# Side-chain replacements in a minibinder against a bacterial GTP pyrophosphokinase

Target, a bacterial GTP pyrophosphokinase: MDNHLLSHAIAIATESHKGQKDKYGQEYLHHPIRVMNMGRNLKERIVGILHDVVEDTEWTFEDLEKEGFSAEIIEAVRCITKTSDEEDYEEYVERCASNPIAVAVKIHDLTDNMDVRRMPCIGEKEVTRLRKYLKAYHRLMPLYMNH

Starting binder, 71 residues: MSQAERNAKILRELHEAFKELLKSGKKYNPDFASYRKMILDGFADAVYRLAKDSEAVRREGLAKLEELEAI

Structure prediction before any mutation:
Amino acid sequence: MDNHLLSHAIAIATESHKGQKDKYGQEYLHHPIRVMNMGRNLKERIVGILHDVVEDTEWTFEDLEKEGFSAEIIEAVRCITKTSDEEDYEEYVERCASNPIAVAVKIHDLTDNMDVRRMPCIGEKEVTRLRKYLKAYHRLMPLYMNH
Amino acid sequence: MSQAERNAKILRELHEAFKELLKSGKKYNPDFASYRKMILDGFADAVYRLAKDSEAVRREGLAKLEELEAI
């Protein structure tokens, strides 16, 4: 296990998400930190802190390779990264399902996103989003338990 | 539809979703106690926020919270 890679991943996420806000106006970085902290092992923690870096910043998978992350870590980040905002959500969830690390990190991501205490208001939009997340959670949870 | 009626509808939908989350978590989640607390605290917060203008909605919400607490 390589703890300086985790420290390095945290530094990358901190810099790349700098100035970004979540949908509630809070520093975006708080989300990947919480996802990292749900990680059951070092690989899940590294992928957790990095999981939105390629999706939400100018960083690429090639950039991550140059930083010394293994092919295994990069593949897990790729599995959990949406290819576009228009990607079919069920296809995306099935790609997460293909990778054990991506399954775990997606379960942690969904857990954080379903915490209604973070929401400034609770309306039909939030309920619709929760139903979508619940469907993904039920699809992935049996796979999460098999690790 | 009044705001109270919209809020009651939202609360019923949350109740059904959270019921499924608790049952799934009880079956599959090895850290169910922390997960359960998050869900129950979230629903109690939703009752507070959605029922502030209606005693009838508040009573329904608290009864539904009690149902969730039994899981």

The target site ran from T111 and M114, through a loop containing M119 to G123, and along a helical stretch bearing V127, R131, L134, Y137 and M141. Binder helix 1 lay mainly along that stretch, while helix 2 faced T111 through I122. Below, residues numbered above 100 are the target's and the rest are the binder's. All structures and binding effects here were computed, not measured.

## The I122 loop and the adjoining helix

The first trial was L50R, which lowered predicted affinity relative to the starting design. L50, in helix 2, had rested against target I122, and the arginine variant could not be placed reliably. A charged group probably made a poor partner for that hydrocarbon side chain.

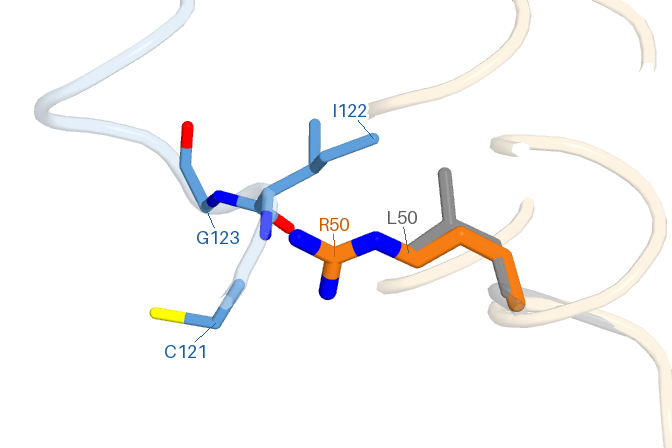
L50R laid onto the earlier pose, with the old side chain gray, the new one orange, and target C121, I122 and G123 blue. In every panel, a dashed line is a polar contact in that particular model; the text counts only contacts that most of the models share.

Introducing E20Q gave essentially no shift in modelled binding. The helix 1 glutamate had touched L134, and glutamine kept that contact while also reaching H138. The negative charge seemed dispensable, but like every tie, this replacement was not carried forward.

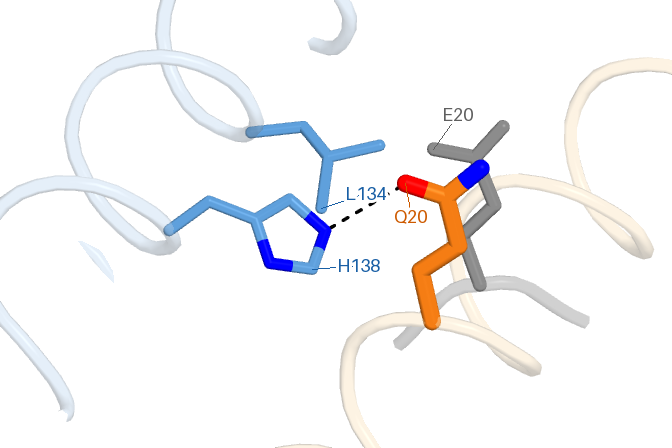
E20Q beside target L134 and H138.

I10E was predicted to be an affinity-reducing change. I10, early in helix 1, had sat against G123, and with glutamate there was no dependable bound arrangement. Glycine offers mostly backbone to a neighbour, and the nearby E124 may have made an acid still less welcome.

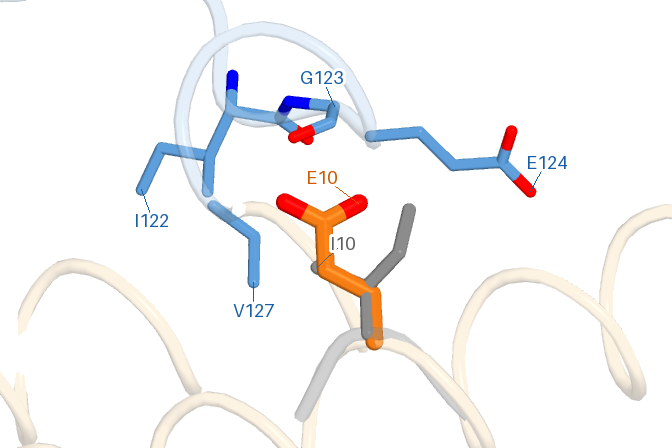
I10E laid onto the earlier pose near target I122, G123, E124 and V127.

When introduced into helix 2, R49L impaired computed binding. Arginine had hydrogen-bonded to the M119 backbone and leaned on I122. Leucine's side chain cannot donate such a bond, which may be why the variant's position on the target became uncertain.

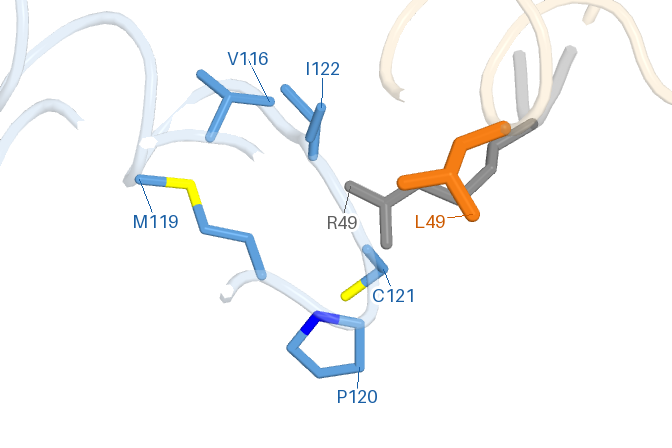
R49L with target V116 and M119 through I122.

I10T yielded a binder expected to grip about as firmly as the running best. Threonine touched I122 where isoleucine had touched G123. Set beside I10E, this suggested that a compact, uncharged side chain could serve here even with a polar hydroxyl.

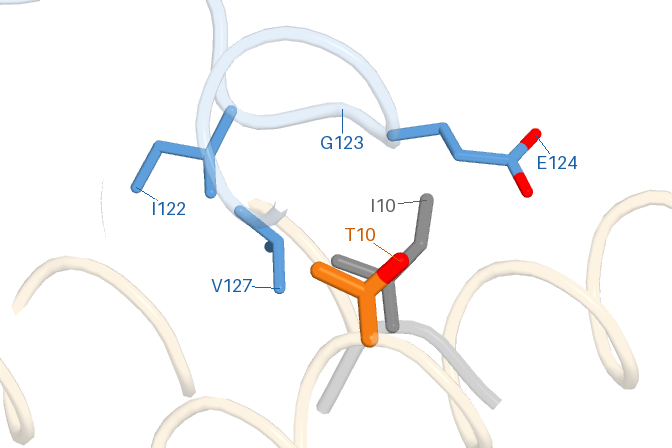
I10T near target I122, G123, E124 and V127.

With E13Y, in helix 1, predicted affinity was neither clearly raised nor lowered. Glutamate had contacted V127 and formed a salt bridge with R131. Tyrosine lay against both and hydrogen-bonded to the R131 backbone, while binder E20 picked up H138. The new contacts may simply have offset the lost charge pair.

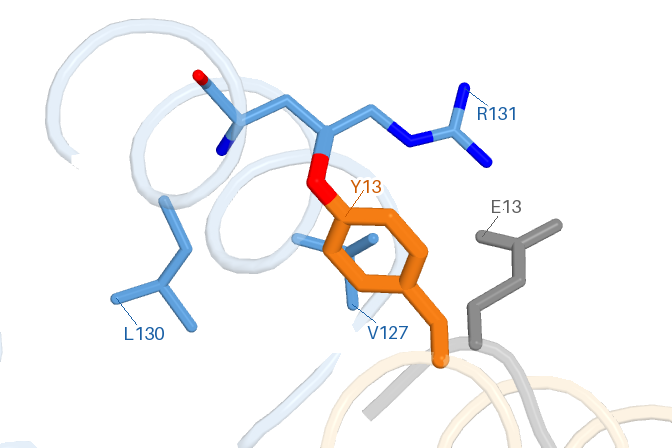
E13Y with target V127, L130 and R131.

Introducing L50Y brought a decline in modelled binding. The leucine's contact with I122 gave way to a complex too uncertain to interpret. Tyrosine and arginine are both larger and more polar than leucine, so either property could have been the problem.

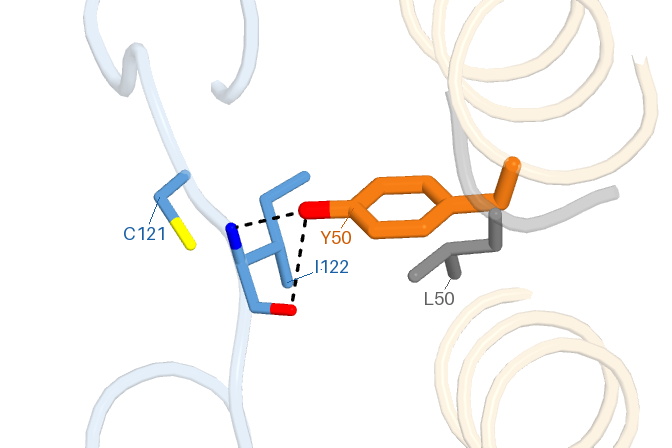
L50Y beside target C121 and I122.

R49F was an affinity-reducing replacement in the predictions, and no trustworthy pose emerged. Phenylalanine, like leucine, offered nonpolar surface for I122 but no donor for the M119 backbone. Together the two trials pointed to arginine's hydrogen-bonding tip as the likely requirement.

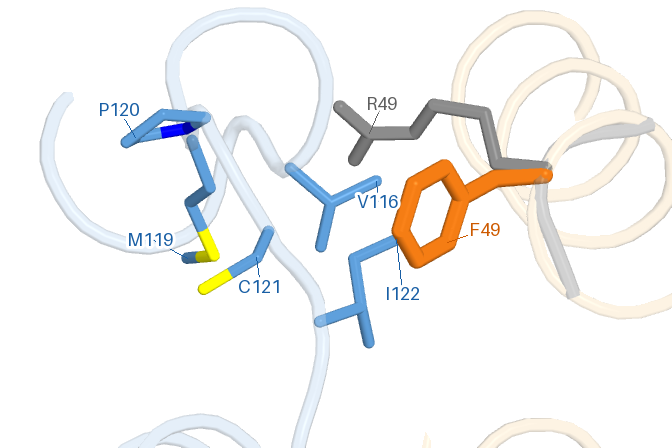
R49F laid onto the earlier pose near target V116 and M119 through I122.

## Helix 3 and the surfaces facing M141 and R117

Placed in helix 3, V57I had no appreciable effect on computed binding. Neither valine nor isoleucine made lasting contact with the target. Binder E20 gained a contact with H138, without evident benefit.

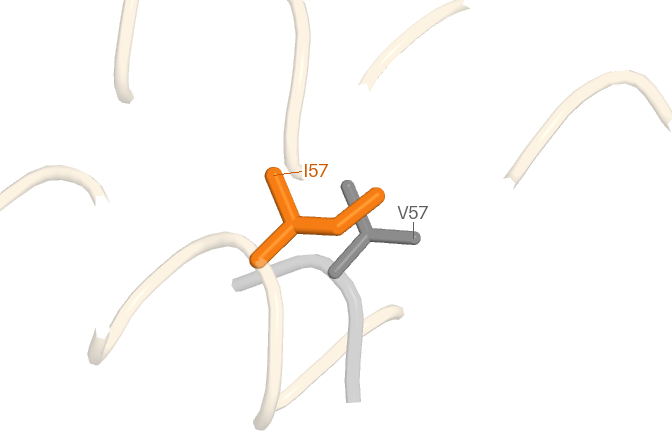
V57I, with no target residue close enough to draw.

Y28F yielded a binder predicted to hold on about as firmly as the running best. At the end of helix 1, either ring covered M141, P142 and M145. These partners are nonpolar, so the tyrosine hydroxyl apparently added little.

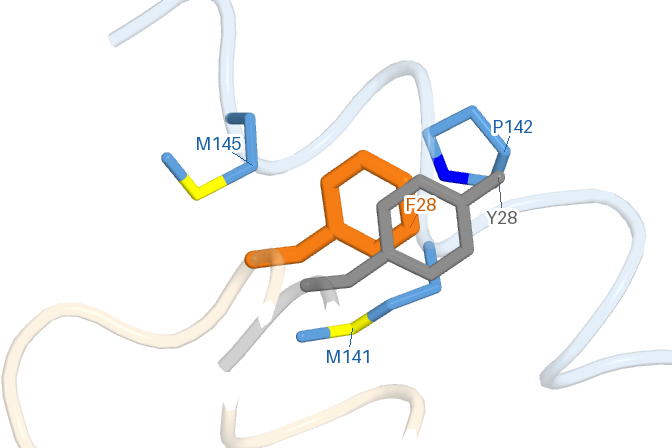
Y28F against target M141, P142 and M145.

Next came G42E, which lowered predicted affinity. This helix 2 glycine had only grazed V116 and R117, and the variant had no reliable placement. Although glutamate might in principle pair with R117, the chains probably passed too close here to admit it.

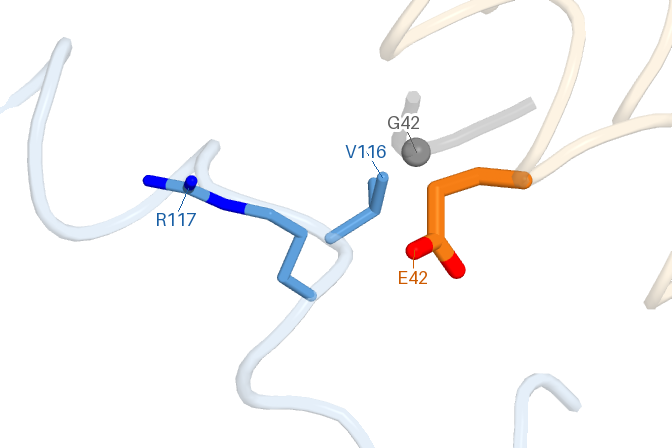
G42E beside target V116 and R117.

Introducing A63E produced no real shift in modelled binding. This helix 3 position had no consistent target contact before or after, so the added charge presumably stayed clear of the interface.

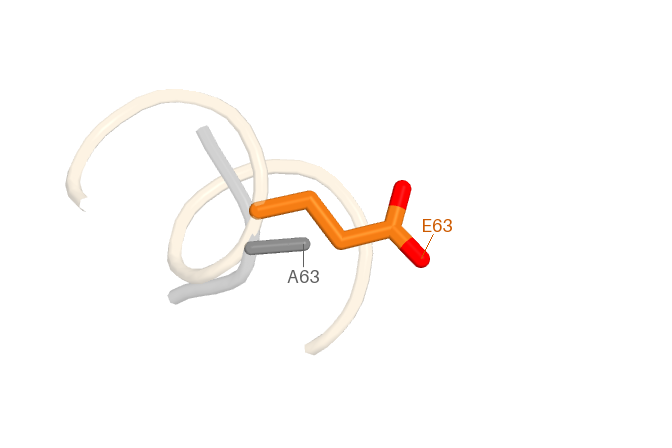
A63E, with no target residue near enough to show.

## Helix 1 along the target's helical face

S24T was predicted to be a strongly affinity-enhancing change and became the running best. Serine had just brushed Y137 and H138, whereas threonine nestled against Y137, H138 and M141 and hydrogen-bonded to H138. Its extra methyl group plausibly filled a gap while holding the hydroxyl in a useful orientation.

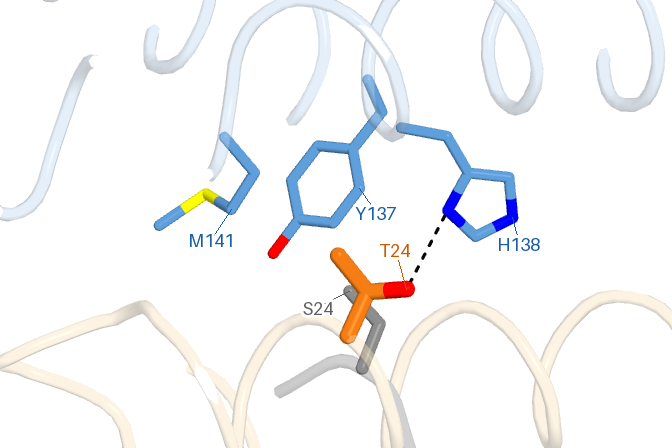
S24T with target Y137, H138 and M141.

Added on top of S24T, A17I greatly improved computed binding and was also kept. Alanine had scarcely reached L130, R131 and L134, and isoleucine packed against them all. Elsewhere, binder I10 gained E124 and V127, E13 regained the R131 salt bridge seen at the start, and L50 lost I122. The likeliest explanation was that the larger side chain filled a hydrophobic hollow between the leucines and the arginine's aliphatic stem.

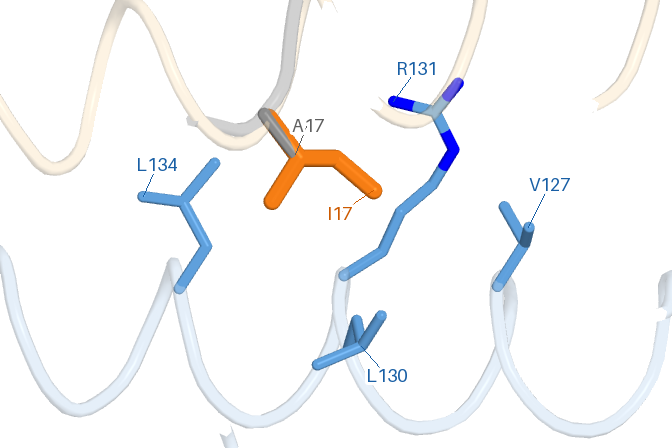
A17I among target V127, L130, R131 and L134.

E20H yielded a binder expected to grip about as firmly as the running best, now S24T+A17I. Histidine kept the L134 contact, and binder L50 touched I122 again. With glutamate, glutamine and histidine all tolerated, position 20 appeared undemanding.

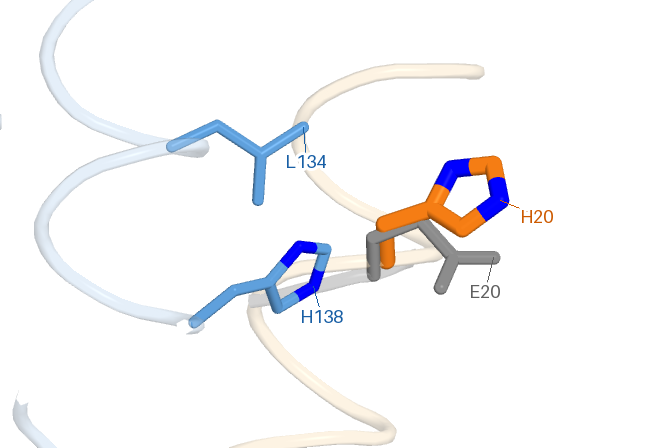
E20H beside target L134 and H138.

With I17D, predicted affinity fell sharply. Aspartate formed a salt bridge with R131 and still touched L134, but the packing against L130 and R131 was gone, and binder I10 lost E124 and V127. The charge pair apparently could not repay the cost of putting a carboxylate among leucines.

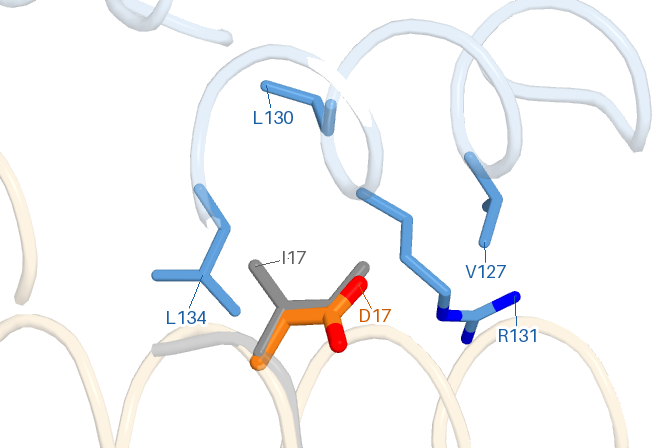
I17D among target V127, L130, R131 and L134.

Introducing I10T again, this time into S24T+A17I, left modelled binding about where it was. Isoleucine now spanned I122, G123, E124 and V127, while threonine kept only I122. The contacts alone did not explain why that loss cost so little.

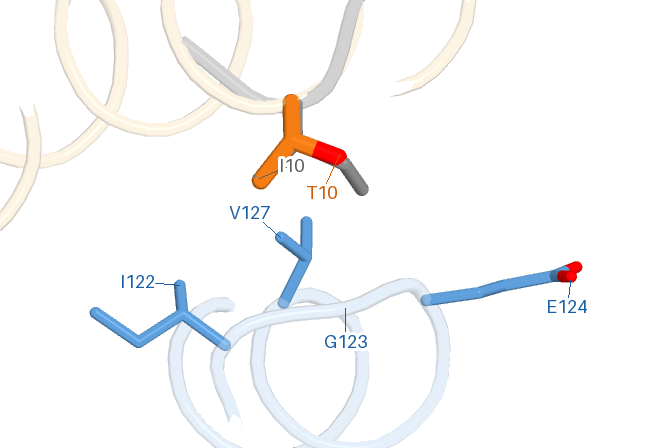
I10T with target I122, G123, E124 and V127.

## Around Y137 and M141

Y35F was an affinity-enhancing replacement in the predictions and joined the running best. In helix 2, tyrosine had been touching T111 and Y137. Phenylalanine kept both and added M114, which binder M38 now reached too. Removing the hydroxyl may have let the ring settle closer to the nonpolar methionine.

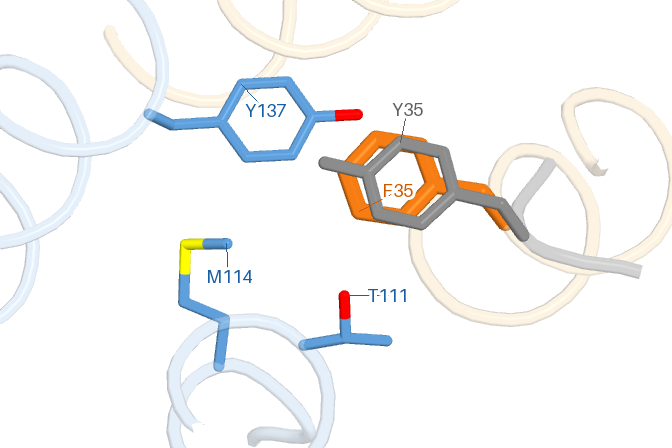
Y35F with target T111, M114 and Y137.

Introduced into that design, Y28M had no clear effect on computed binding. Methionine preserved the tyrosine's contacts with M141 and P142 and added M145, while binder D31 gained a hydrogen bond to Y144. This patch seemed to accept a flexible nonpolar chain as readily as a ring, and Y28 stayed.

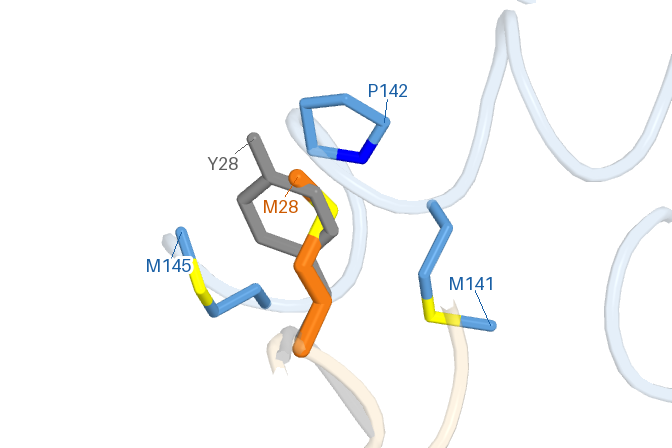
Y28M against target M141, P142 and M145.

## The whole interface

The best design overall was S24T+A17I+Y35F, predicted to bind far better than the start, with a confidently modelled interface.

Final sequence: MSQAERNAKILRELHEIFKELLKTGKKYNPDFASFRKMILDGFADAVYRLAKDSEAVRREGLAKLEELEAI

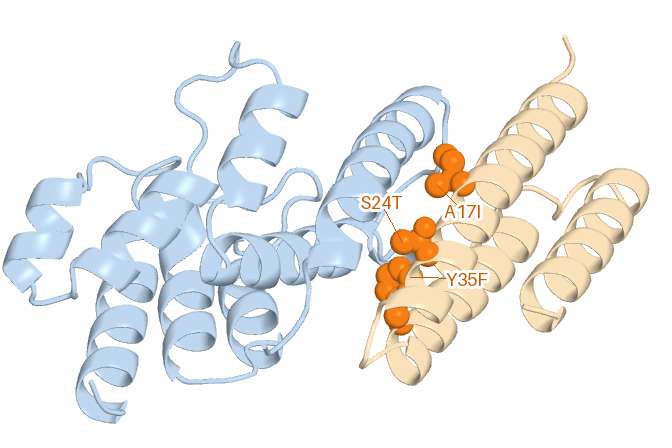
The final complex, with the target pale blue, the binder pale orange, and side chains that differ from the start as orange spheres.

The predictions favored a well-filled, largely nonpolar centre: isoleucine at 17 against L130, R131 and L134, threonine at 24 for both packing and a hydrogen bond to H138, and phenylalanine at 35 against T111, M114 and Y137. Binder F18, L21 and M38 added packing, and E16 and D41 paired with R131 and R117 respectively, although none of these was varied.

At the target loop, the predictions favored arginine at 49, which in the final model bonded to the backbones of V116, M119 and P120. They also preferred leucine at 50 beside I122, glycine at 42, and a compact, uncharged residue at 10. Position 28 accepted each large hydrophobic side chain tried, and 13, 20, 57 and 63 tolerated their replacements. The changes to avoid, by these predictions, were an acid at 10, 17 or 42, a nonpolar substitute for R49, and a larger, more polar residue at 50.